User: The target is an S24 family peptidase from Lactobacillaceae. Where does this helical minibinder sit on it?

Target: MGLKADTVVDKIHDTVVQLLPARQQNVYTYTEDQLKQQQNENVLPFPEQREIVTGCGTAAGAPIDGDTQDAEVSKTRVNVGDIPSSADEIVTVEGDSMEPDYPKYSQIFVRWQDTIDDGDLAVVRVADEGVTFKQVSRDYQQKKIVLHSLNDAYPDRYLDPEDVSIIGVVLN

Starting binder: SREEEEAIARFREIQRKYGAQLLAREVDGEPVESLQEGAEEFQEAVEELIAENPQFAARLRELGERSLADMQSLIGKYAAYLAQ

Reply: Its first and third helices lie across strands and loops, reaching the target's Arg111 to Asp117, Arg138 to Ile145 and Pro161 to Ile167. All structures and outcomes here come from computed models of the interface, not from measurement.

User: What does Arg16→Lys + Leu23→Met do to the binder?

Reply: The pair is predicted to be severely damaging. In the first helix, Arg16 lies against the target's Arg125 and Ser165, and Leu23 against Ile145. The variant has no reliable placement, and either edit could be responsible.

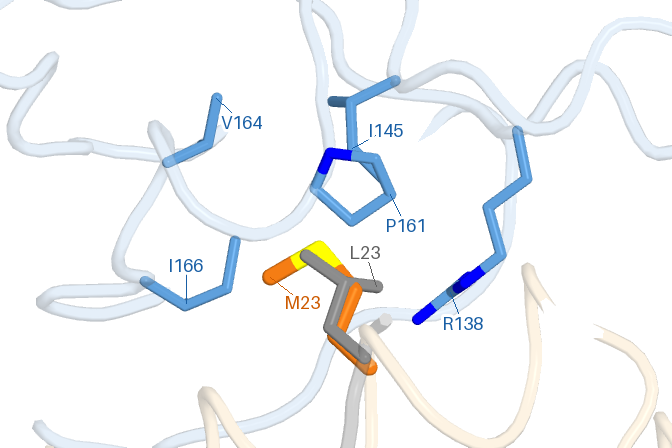
Leu23→Met near the target's Ile145, Val164 and Ile166, with the old side chain gray, the new one orange and target residues blue. In every panel, a dashed line is a polar contact in that particular model; the text counts only contacts that most of the models share.

User: And Ala24→Val?

Reply: Predicted binding is far weaker. Ala24 only grazes the target's Pro161 and Glu162, and the variant's position is uncertain. Valine branches close to the backbone, which may suit this helical site poorly.

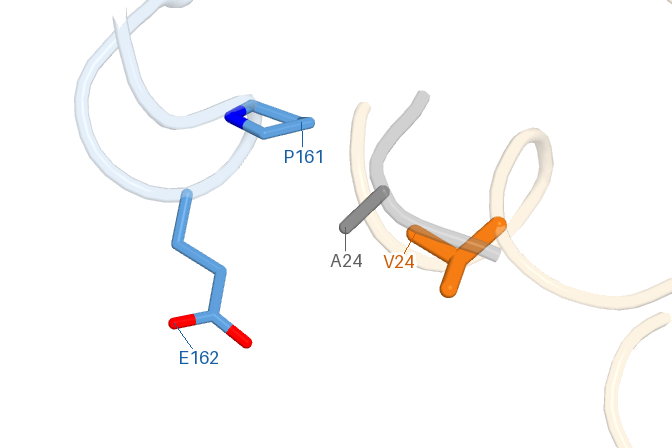
Ala24→Val, overlaid on the earlier pose, beside the target's Pro161 and Glu162.

User: What about Arg66→Val, in the third helix?

Reply: It is predicted to be very damaging. Arg66 forms a salt bridge with the target's Asp88, despite the like charge of Arg111 nearby. Valine cannot form that bridge, which may be why no dependable complex emerges.

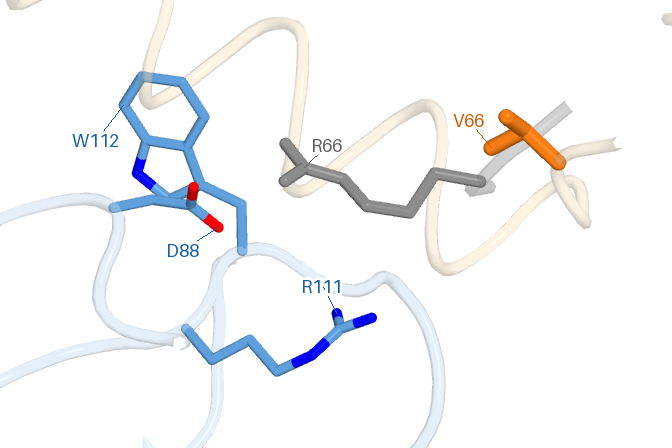
Arg66→Val, overlaid on the earlier pose, with the target's Asp88, Arg111 and Trp112.

User: How does Gly19→Lys fare?

Reply: Predicted binding weakens sharply. Gly19 just brushes the target's Asp114. Lysine could in principle pair with that acid, but the design finds no convincing fit, perhaps for lack of room.

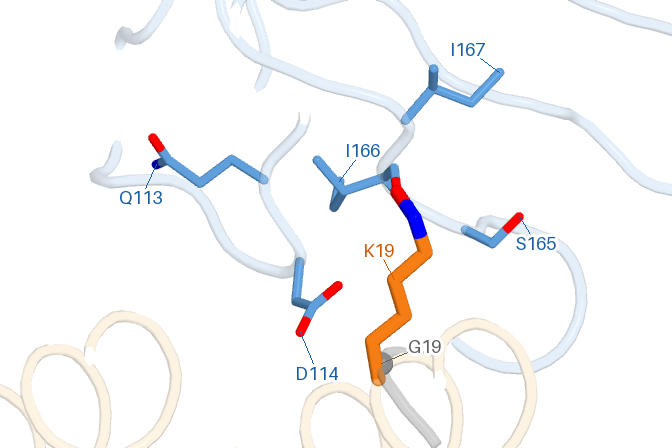
Gly19→Lys near the target's Asp114, Ser165 and Ile166.

User: What comes of Glu4→Arg?

Reply: It is predicted to be strongly advantageous, and this design becomes the incumbent, the best so far. Neither side chain touches the target consistently, so local contacts do not explain the gain. Elsewhere, the binder's Leu23 now meets Ile166, Glu26 rests on Tyr140 and Val27 reaches Lys144, while Arg16 draws away from Arg125 and Asp70 from Gln113. Reversing the charge may act indirectly, favoring a slightly different seating.

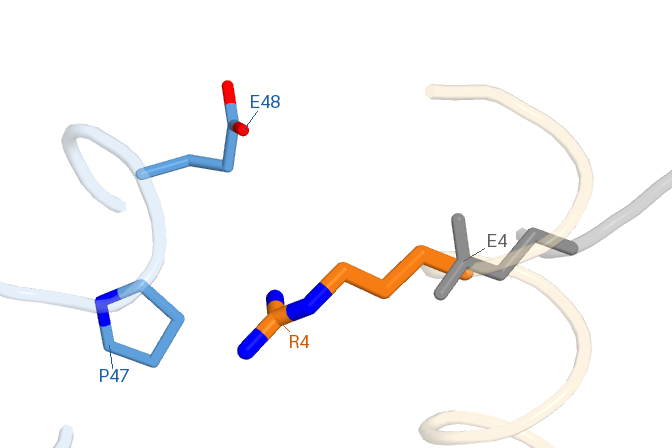
Glu4→Arg, shown with the target's Pro47 and Glu48.

User: With Arg4 in place, what does Glu5→Gly + Ile8→Val do?

Reply: Predicted binding is weaker, so the incumbent stays. Glycine removes an unfavorable approach to the target's Glu51, and Val8 touches Trp112 as Ile8 does. Despite new contacts to Lys143 and Gln113, the binder loses Arg59's salt bridge to Asp88, Arg66's hydrogen bond to Trp112 and Tyr78's contact with Tyr140. Both edits tend to loosen a helix, but their effects cannot be separated.

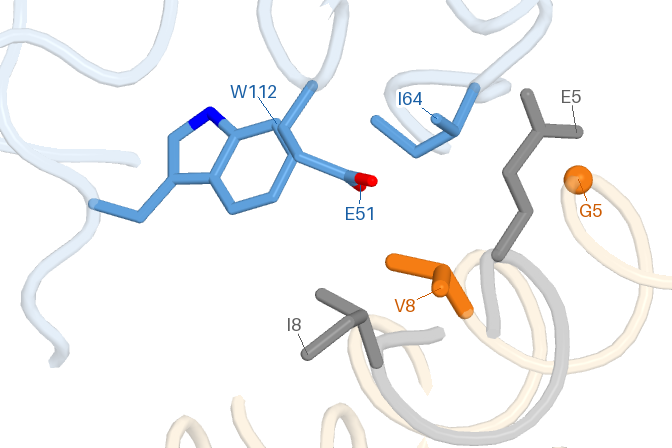
Glu5→Gly + Ile8→Val with the target's Glu51, Ile64 and Trp112.

User: And Arg66→Leu?

Reply: The edit is predicted to be highly damaging. In the incumbent, Arg66 pairs with the target's Asp88, leans on Arg111 and hydrogen-bonds to the Trp112 backbone. Leucine suits a helix but offers neither polar interaction, and the complex is unresolved.

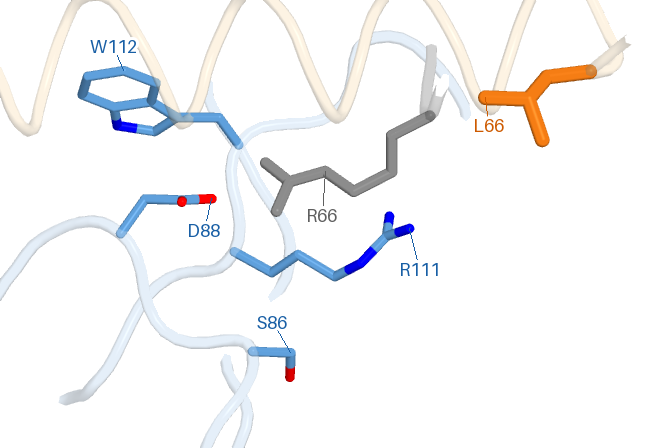
Arg66→Leu, overlaid on the earlier pose, near the target's Asp88, Arg111 and Trp112.

User: What about Arg66→Gln?

Reply: Predicted binding is much weaker, with no trustworthy placement. Glutamine can donate hydrogen bonds, but is shorter and neutral. Together with valine and leucine, it suggests that this position needs arginine's reach and positive charge toward the target's Asp88.

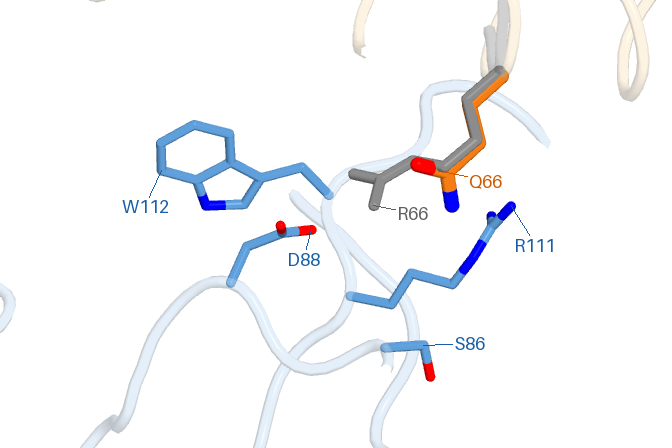
Arg66→Gln, overlaid on the earlier pose, near the target's Asp88, Arg111 and Trp112.

User: How does Ile8→Leu + Gln15→Glu turn out?

Reply: It is predicted to be badly damaging. Ile8 rests on the target's Trp112, and Gln15 on Gln113 and Asp114. Glutamate beside Asp114 could be repelled, but the variant docks too uncertainly to tell, and the leucine may contribute.

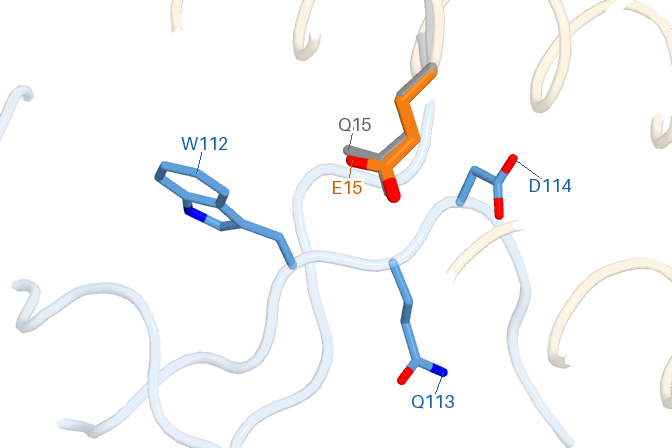
Gln15→Glu, overlaid on the earlier pose, with the target's Trp112, Gln113 and Asp114.

User: And Leu22→Tyr?

Reply: Predicted binding falls steeply. Leu22 makes only glancing contact with the target's Thr115, and the variant has no settled binding mode. The ring might crowd the interface or the binder's own helices; the contacts leave this open.

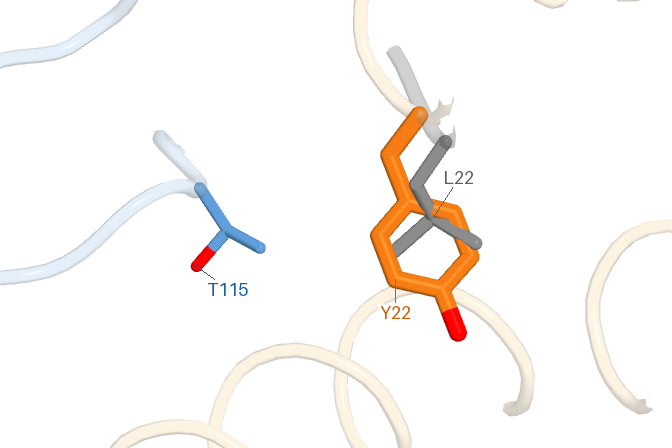
Leu22→Tyr, overlaid on the earlier pose, beside the target's Thr115.

User: What happens with Ala24→Glu + Tyr78→Phe?

Reply: Together they are predicted to be severely damaging. Ala24 skims the target's Pro161, while Tyr78, in the third helix, lies against Tyr140. One edit adds a charge and the other removes a hydroxyl, but without a credible complex this design alone cannot distinguish them.

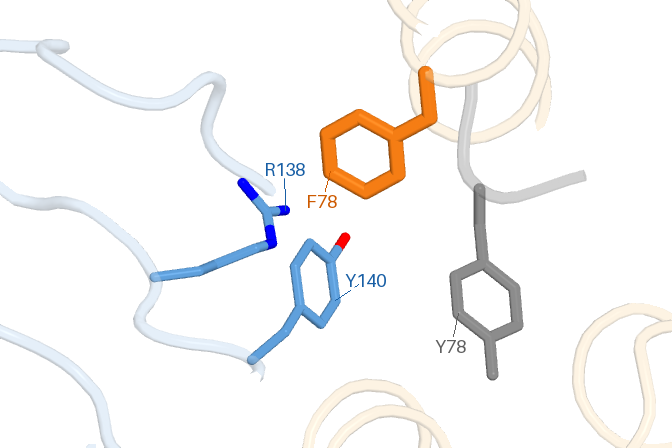
Tyr78→Phe, overlaid on the earlier pose, near the target's Arg138 and Tyr140.

User: And Ala24→Glu by itself?

Reply: It is predicted to be tolerated, with essentially no change, and is not carried forward. Glu24 settles against the target's Pro161 and Glu162, where repulsion may offset the added contact. This implicates Tyr78→Phe in the previous loss, at least in combination. It also suggests that valine's problem at position 24 is shape rather than size.

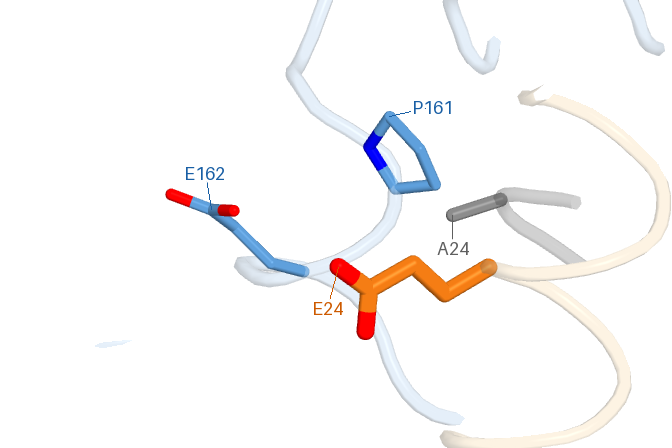
Ala24→Glu beside the target's Pro161 and Glu162.

User: What does Leu74→Arg do?

Reply: Predicted binding is stronger, making this the incumbent. Arg74 keeps leucine's contact with the target's Thr115, adds a salt bridge to Asp117 and lies along Arg138. The bridge plausibly outweighs the repulsion from Arg138. The binder's Lys77 also nestles against Asp117, and Glu5 pairs with Lys75.

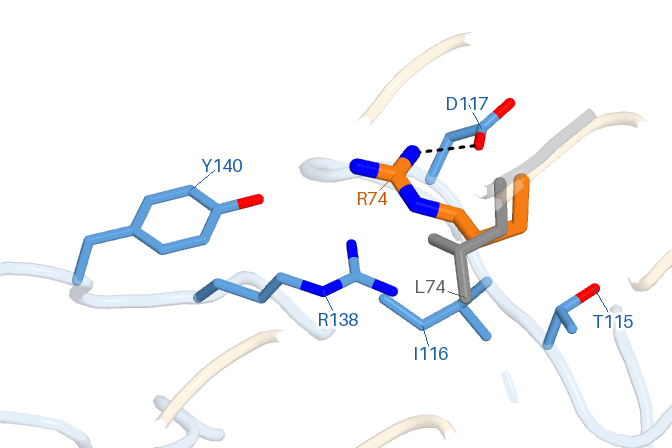
Leu74→Arg among the target's Thr115, Asp117 and Arg138.

User: And Asp28→Leu + Leu68→Val?

Reply: The pair is predicted to be advantageous, and both edits enter the incumbent. Asp28 hardly reaches the target's Lys143, whereas Leu28 sits against Lys143 and Pro161, whose hydrocarbon portions suit a nonpolar neighbor. Position 68 has no consistent target contact before or after. Leu28 offers the more visible explanation, but neither edit is tested alone.

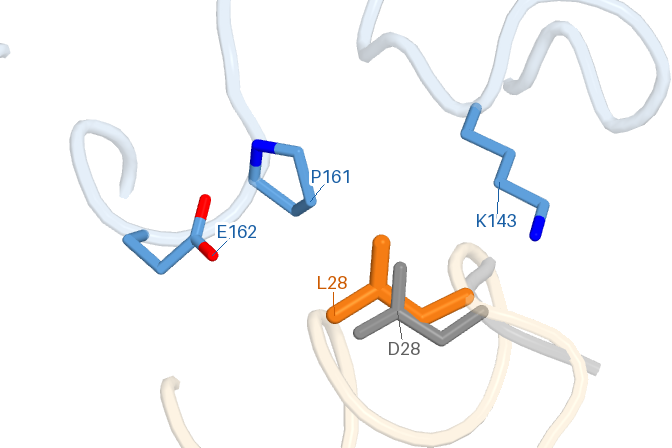
Asp28→Leu near the target's Lys143, Pro161 and Glu162.

User: What about Gly19→Asn?

Reply: It is predicted to be damaging, so the incumbent stands. Where glycine scarcely meets the target's Asp114, asparagine contacts Asp114 and Ile166 and hydrogen-bonds to the Ile166 backbone. The binder's Gln15 and Ser67 gain hydrogen bonds to Asp114, though Gln15 leaves Gln113. These added contacts do not explain a loss. Since lysine also fares poorly, glycine may simply let the helix sit closest.

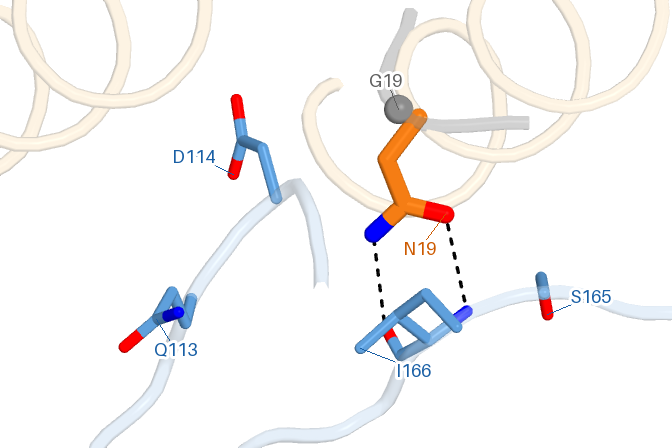
Gly19→Asn with the target's Asp114, Ser165 and Ile166.

User: Which design is best overall?

Reply: The one carrying Glu4→Arg + Asp28→Leu + Leu68→Val + Leu74→Arg. Its predicted binding is far stronger than the starting binder's, and its interface is modelled with confidence.

Final binder: SREREEAIARFREIQRKYGAQLLAREVLGEPVESLQEGAEEFQEAVEELIAENPQFAARLRELGERSVADMQSRIGKYAAYLAQ

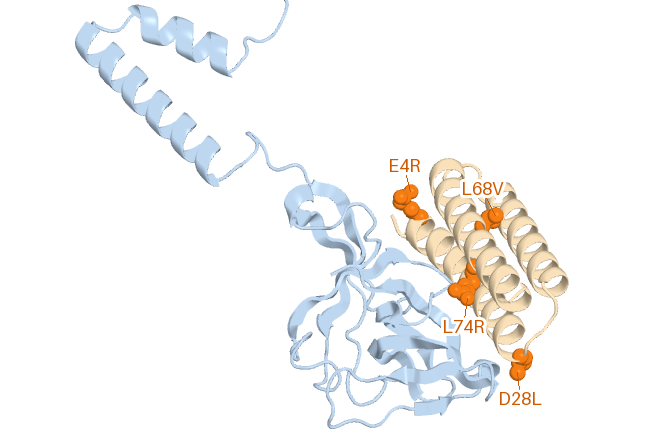
The whole final complex, with the target pale blue, the binder pale orange and side chains that differ from the start as orange spheres.

User: So what does this target want from a binder?

Reply: The predictions favor long, positive side chains on the third helix facing the target's acids: Arg66 toward Asp88, and Arg74 toward Asp117 alongside Lys77. Acidic partners complete the pattern, with the binder's Asp70 meeting Arg111 and Glu26 meeting Arg138, though neither is tested by an edit.

On the first helix, the best model places nonpolar Leu23, Val27 and Leu28 over the target patch around Lys143, Ile145, Pro161 and Ile166, and Ile8 on Trp112. The predictions also favor arginine over glutamate at binder position 4, for unclear reasons, along with glycine at 19 and probably tyrosine at 78, against the target's Tyr140.

They argue against short, neutral replacements for Arg66, added bulk at 19, tyrosine at 22, valine at 24 and, less certainly, an acid at 15 beside the target's Asp114.